Side-chain edits in a nanobody against an LprI family protein

The target is a lysozyme inhibitor LprI family protein from Pseudomonadota: MGAILPVQPSHAAGFDCKYAKTQVEHLICAQPELSRLDDQVKVLYDKIQGETAGRDGETGEWRDPMAKEQTHWRETVRDRCQDAACLKSAYVARIAAMKKNWADALDPEDR

The starting binder is a nanobody (VHH), numbered sequentially along its chain: QVQLQESGGGLVQPGGSLRLSCAASGSTSNVKIFGWYRQAPGKQREQVATIGRRGTTNYADSVKGRFTISRDNAKNTVYLQMNSLKPEDTAVYYCNAAELFYFGEPIESWGQGTQVTVSS

Predicted complex (target, then binder):
């Protein structure tokens, strides 16, 4: 069965699918629903980061609480999934948590 | 690259006011945060105020209630209104633009700076 494949698969928001290495990353890239959920996370991430990142006024250090939170979630939740159903649940919960916990950094339509 | 040009500095008496402007040009589409920083002689550069895409502001404690950061997206310009100026506000003030990315370090652009001197 020959599939007509157009342009290469969509770029997942958290990484370029050309560089997917783990089983989790391959699952996200291979399933359109997971890729769509990953894109939604990236949209929320970009909006929240744009309102919350900055330099600490006392230490001069760059602070990016959204980036720190995203890395923690990816390592302790997303990357521990072993199948697509786990990933879907993880992404749905992540999107809900981002909207709840970061509402002040989001536009009303994103909340 | 984002280019930043400050203006509005000068000499002012204590209690006076100044309004700094910073015009941004170049590839500004990824700039999410603008800021004003200052550096007094012999001190490290410190954050004065920042403003995000939706207008969320943050201020250093030393300037809260006296300084106001704002932005005019149509003119690609960010402002710092400085009221009730004190001698300790004397510094070179720098405009900053931060481009943020999902991967990689932020890219910051800085203006050349504008001198603010508060002296009687």
């Amino acid at each position: 069965m020959g599939a007509i494949l157009p342009v290469q698969p969509s770029h997942a928001a958290g990484f370029d699918c050309k560089y997917a290495k783990t089983q989790v990353e391959h699952l996200i890239c291979a399933q359109p629903e997971l890729s769509r959920l990953d894109d939604q996370v990236k949209v929320l991430y970009d909006k929240i980061q744009g309102e919350t990142a900055g330099r600490d006024g006392e230490t001069g250090e760059w602070r990016d609480p959204m980036a720190k939170e995203q890395t923690h979630w990816r390592e302790t939740v997303r990357d521990r999934c072993q199948d697509a159903a786990c990933l879907k649940s993880a992404y749905v919960a992540r999107i809900a948590a981002m909207k709840k916990n970061w509402a002040d950094a989001l536009d009303p339509e994103d909340r | 690259q984002v280019q930043l040009q400050e203006s509005g500095g000068g000499l002012v008496q204590p209690g006076g006011s100044l309004r700094l402007s910073c015009a941004a040009s170049g590839s500004t589409s990824n700039v999410k945060i603008f800021g004003w920083y200052r550096q007094a002689p012999g001190k490290q550069r410190e954050q004065v105020a920042t403003i995000g895409r939706r207008g969320t502001t943050n201020y250093a404690d030393s300037v809260k209630g006296r300084f106001t950061i704002s932005r005019d997206n149509a003119k690609n310009t960010v402002y710092l209104q400085m009221n009730s100026l004190k001698p300790e506000d004397t510094a070179v003030y720098y405009c900053n633009a931060a481009e943020l990315f999902y991967f990689g370090e932020p890219i910051e652009s800085w203006g050349q700076g504008t001198q603010v001197t508060v002296s009687s």

The site is largely helical, with target R55 and W62 on strands. The binder's CDR1 meets target D46 and G50, CDR2 engages the acidic target residues E51 and D107, and CDR3 covers target Y45, R55 and W62. All structures and binding effects are computed rather than measured. Each mutant is compared with the incumbent, the best design so far. Residues are the binder's unless labelled as the target's.

1. R54L leaves predicted target engagement comparable to the incumbent's and is not kept. In CDR2, leucine retains the backbone hydrogen bond to target E51 and the surrounding packing. Losing the salt bridge to target D107 may be offset by relief of repulsion from target R111.

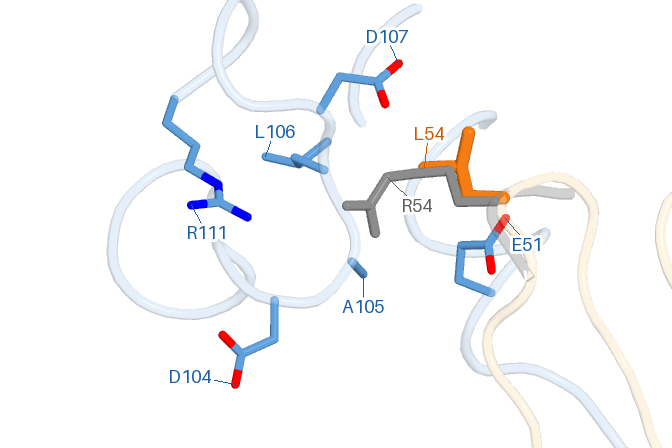
R54L, with the old side chain gray, the new one orange, and target residues including E51, D107 and R111 blue. These views use one predicted model apiece and draw its polar contacts as dashes; a bond that most other predictions lack is treated as absent in the text.

2. Within CDR3, F101P decreases predicted affinity and is discarded. F101 only grazes target Q49, yet the mutant cannot be placed reliably. Proline may restrict the shape of the loop.

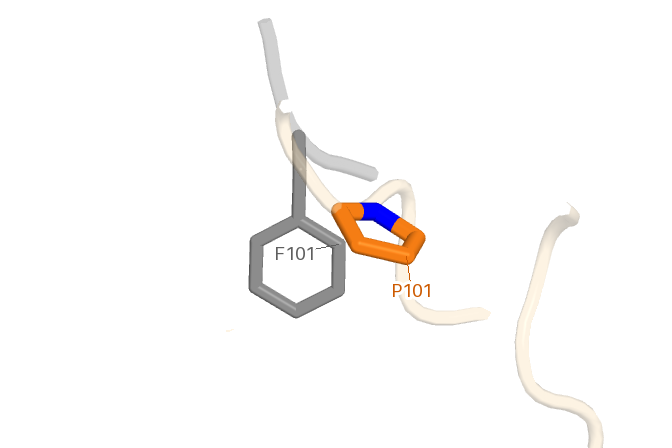
F101P, with no target residue near enough to draw.

3. Against the incumbent, R54L with E108N is predicted to lose on binding and is dropped. No dependable pose emerges. Since R54L alone ties, the likely cause is removal of the CDR3 charge that pairs with target R55.

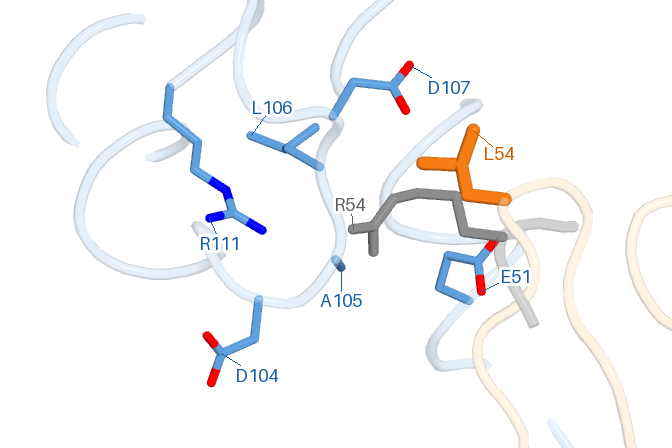
R54L beside target E51, L106 and D107.

4. Mutant Y102S gives approximate parity in predicted affinity and is not adopted. The CDR3 tyrosine lies against target G14, K42 and Y45 and hydrogen-bonds to target Q70. The mutant's pose is uncertain, so contacts do not explain the tie.

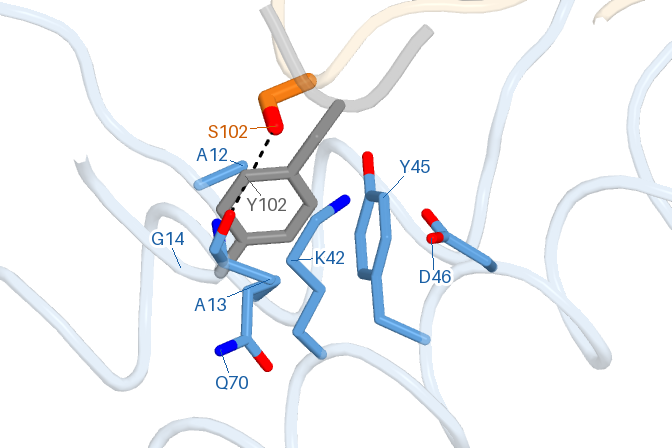
Y102S beside target K42, Y45 and Q70.

5. As for G52T, the binder is predicted to bind far better, and this mutant becomes the incumbent. The CDR2 glycine hardly reaches the target, whereas threonine hydrogen-bonds to target E51 and packs against it. This apparently outweighs lost contacts at I33, Y37 and the R53 backbone.

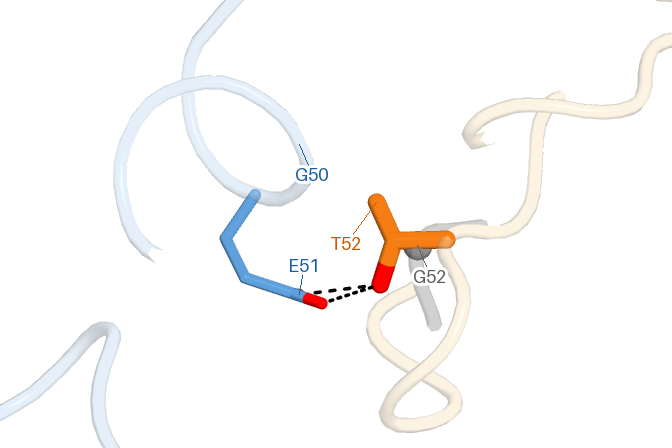
G52T beside target G50 and E51.

6. If R54L and T56F are made, the binder is expected to bind better, and both carry forward. L54 gives up the salt bridge to target D107 but removes a like charge near target R111. F56, also in CDR2, trades a hydrogen bond to target E51 for packing against target E51 and D104. The earlier R54L tie hints that the ring helps, although that comparison predates T52.

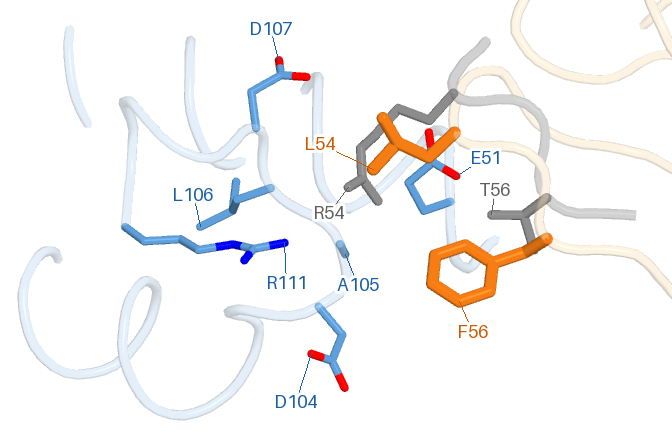
R54L and T56F beside target E51, D104 and A105.

7. T52N with F101T greatly reduces predicted target engagement and is rejected. In the incumbent, T52 hydrogen-bonds to target E51, and the F101 backbone to target Q49. The mutant has no reliable placement, and the two effects cannot be separated.

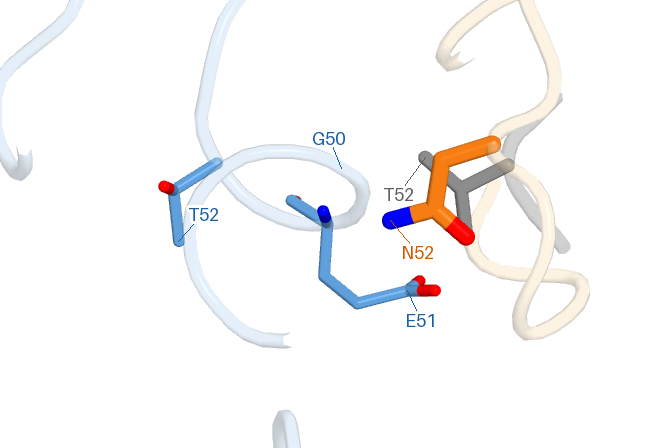
T52N laid onto the earlier design's pose, beside target G50 and E51.

8. Within the binder, I33Y with L100V decreases predicted affinity, and neither stays. CDR1 position 33 leaves target A53 and only brushes target W62, while the shorter V100 in CDR3 loses target Q49 and W62. The pose shifts and the salt bridge from E108 to target R55 breaks, suggesting a wider disturbance of fit.

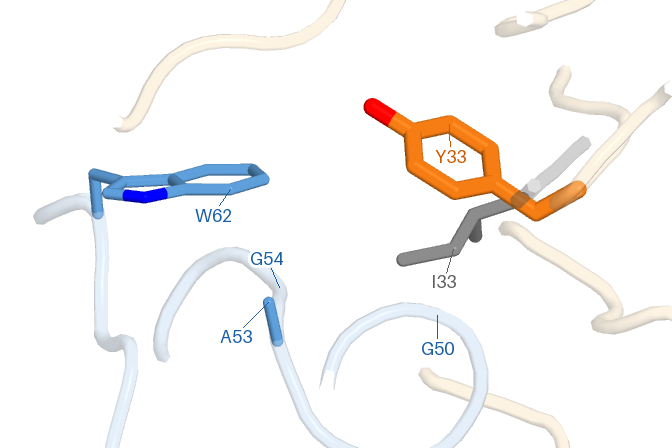
I33Y beside target A53 and W62.

9. Against the incumbent, T52Y with L54N is predicted to lose heavily on binding and is dropped. Both original residues hold target E51, and the mutant's pose is unresolved. Tyrosine may be too bulky where threonine fits, but its effect is not isolated.

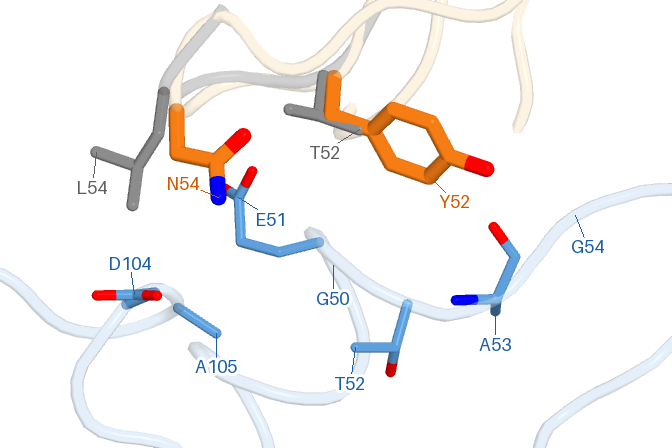
T52Y and L54N laid onto the earlier design's pose, beside target E51, D104 and A105.

10. Mutant L54N with Y102R gives a large predicted affinity loss and is discarded. It replaces a leucine resting on target E51 and A105 and a ring resting on target A13, G14, K42 and Y45. Arginine could be repelled by target K42, though no trustworthy pose confirms this.

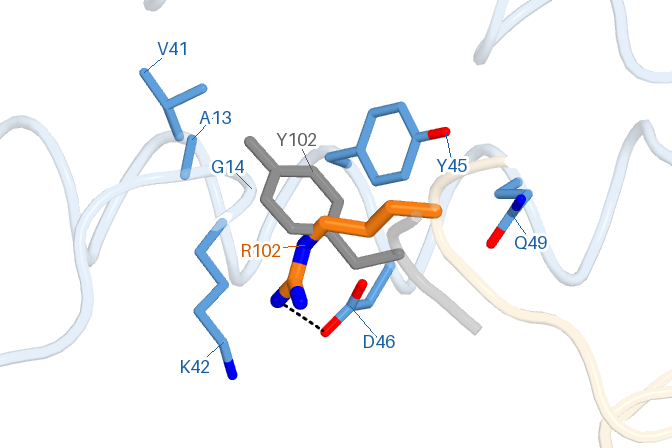
Y102R beside target K42, Y45 and D46.

11. As for A98I with E108D, modelled binding improves, and both CDR3 edits are kept. Isoleucine extends alanine's packing against target W62 to target R55, while the shorter aspartate preserves the salt bridge to that arginine. Framework Q47 gains contact with target G57, and F101 loses its backbone hydrogen bond. Fuller packing around a retained charge pair may explain the gain.

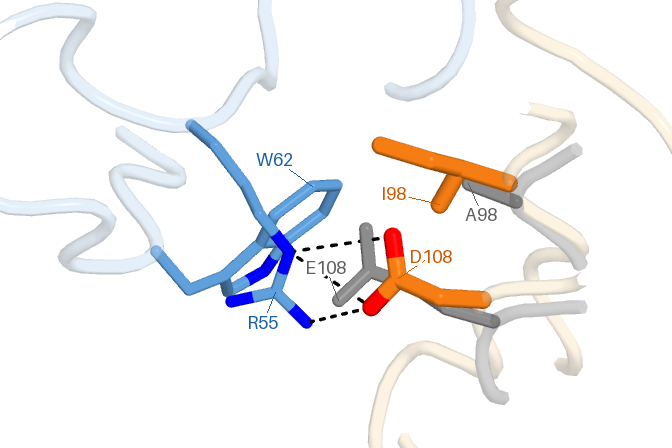
A98I and E108D beside target R55 and W62.

12. If L54Q and Y102N are made, the binder is expected to bind far worse, so the incumbent stands. Q54 adds hydrogen bonds to target A105 and D107. However, N102 only skims target K42 and Y45, where tyrosine packs, and K32 loses its salt bridge to target D46. The new polar contacts seem insufficient compensation.

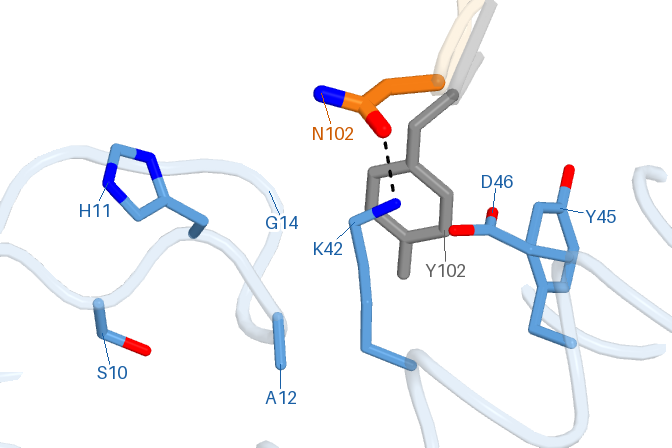
Y102N beside target H11, K42, Y45 and D46.

13. L100Y with Y102F reduces predicted target engagement and is rejected. Neither new ring holds a steady contact, so their positions no longer pack against target Q49, W62, K42 or Y45, and the pose shifts. Extra bulk at 100 or the missing hydroxyl at 102 could be responsible.

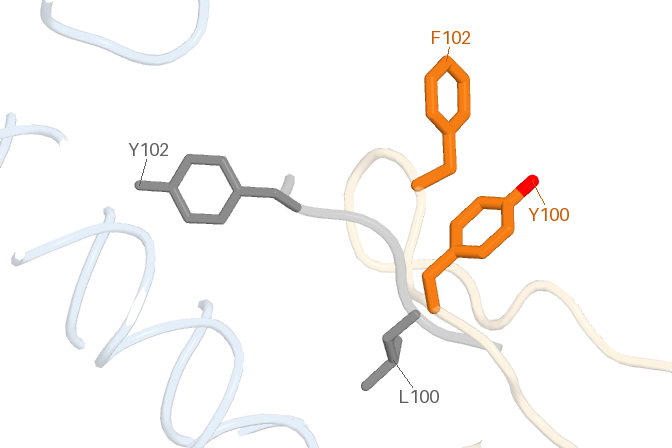
L100Y and Y102F, with the old binder laid onto the new pose and no target residue near enough to draw.

14. Within CDR3, L100E with F103G decreases predicted affinity and is not kept. The binder adopts a different pose, in which E100 hydrogen-bonds to target Y45 instead of covering target Q49 and W62. G103 loses a marginal contact with target R74. Reduced nonpolar packing and a looser loop are both plausible causes.

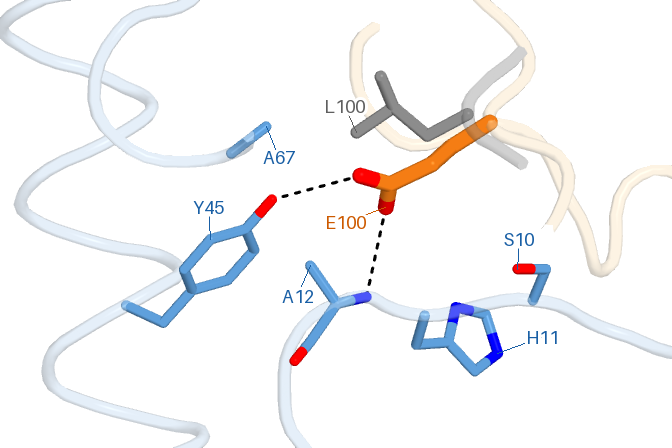
L100E beside target Y45 and A67, with the old binder laid onto the new pose.

15. Against the incumbent, L54R with F103L is predicted to win on binding, and both carry forward. The restored arginine forms a salt bridge with target D107 and hydrogen-bonds to the target backbone at D104 and L106. Where phenylalanine scarcely meets the surface, L103 packs against target Y45, A67, Q70 and R74, and its backbone hydrogen-bonds to target Y45. Y102 also regains target Q70. Leucine may fit this helical surface better, though either edit could supply the gain.

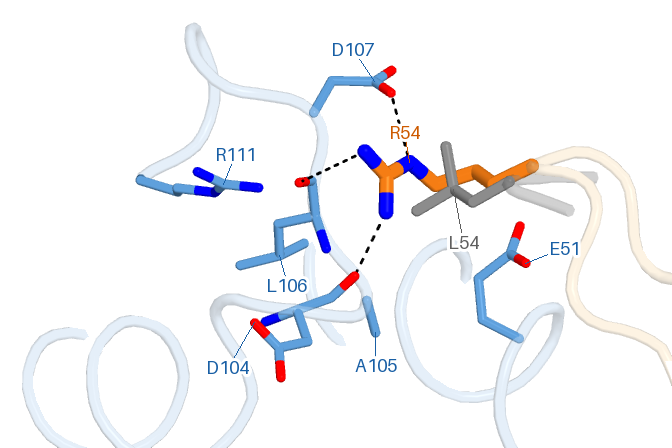
L54R beside target D104, L106, D107 and R111.

16. Mutant R54I with L103Y gives a predicted affinity loss and is dropped. I54 keeps its packing but lacks arginine's polar side-chain contacts. Y103 moves to target G14 and F15, and Y102 loses target Q70. As with phenylalanine, the ring may not fit the space leucine occupies.

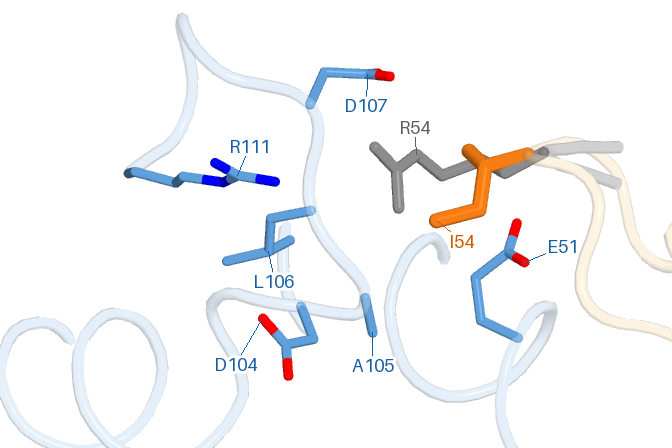
R54I beside target E51, A105 and D107.

17. As for R54H with L100H, modelled binding is far worse, and neither is kept. H54 hydrogen-bonds to target E51 and D107 in place of the salt bridge, while H100 makes no stable contact. The pose shifts and Y102 leaves target K42 and Y45, so disrupted CDR3 packing may underlie the loss.

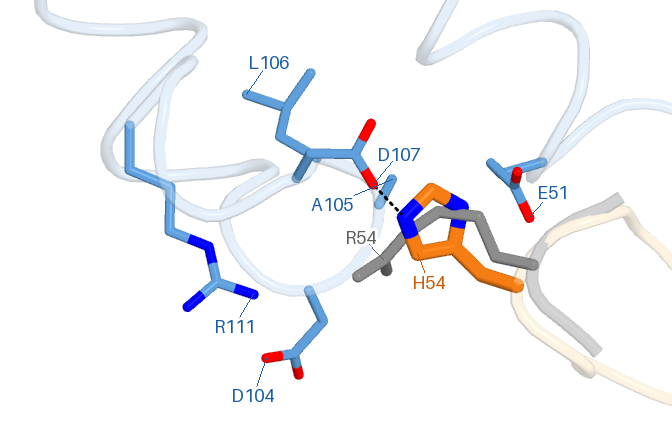
R54H beside target E51, A105 and D107.

The best design overall is mutant 15, which carries G52T, T56F, A98I, F103L and E108D and is predicted to bind far better than the start, with a confidently modelled interface: QVQLQESGGGLVQPGGSLRLSCAASGSTSNVKIFGWYRQAPGKQREQVATITRRGFTNYADSVKGRFTISRDNAKNTVYLQMNSLKPEDTAVYYCNAIELFYLGEPIDSWGQGTQVTVSS

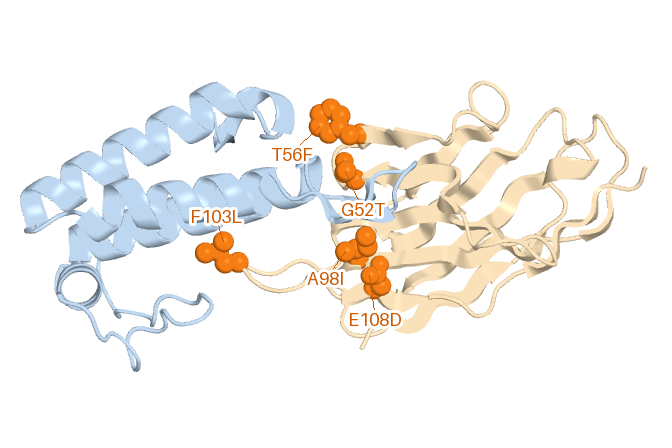
The final complex, with the target pale blue, the binder pale orange and side chains that differ from the start as orange spheres.

In CDR2, the predictions favor a small hydrogen-bonding side chain at 52 facing target E51; threonine there gives the only gain traced to a single edit. F56 packs against the same glutamate. Arginine at 54 pairs with target D107, although leucine is comparable in the starting design. Elsewhere, the favored interface matches charges, with K32 opposite target D46 and an acid at 108 opposite target R55.

In CDR3, the predictions favor aliphatic packing: I98 and L100 against target W62, and L103 among target Y45, A67, Q70 and R74. Y102 covers target K42 and Y45, although its early tie with serine leaves its necessity uncertain. The predictions disfavor proline at 101, removing the charge at 108, enlarging T52, replacing L100 and placing a ring at 103. Apart from the proline, these cautions rest on paired edits and are correspondingly tentative.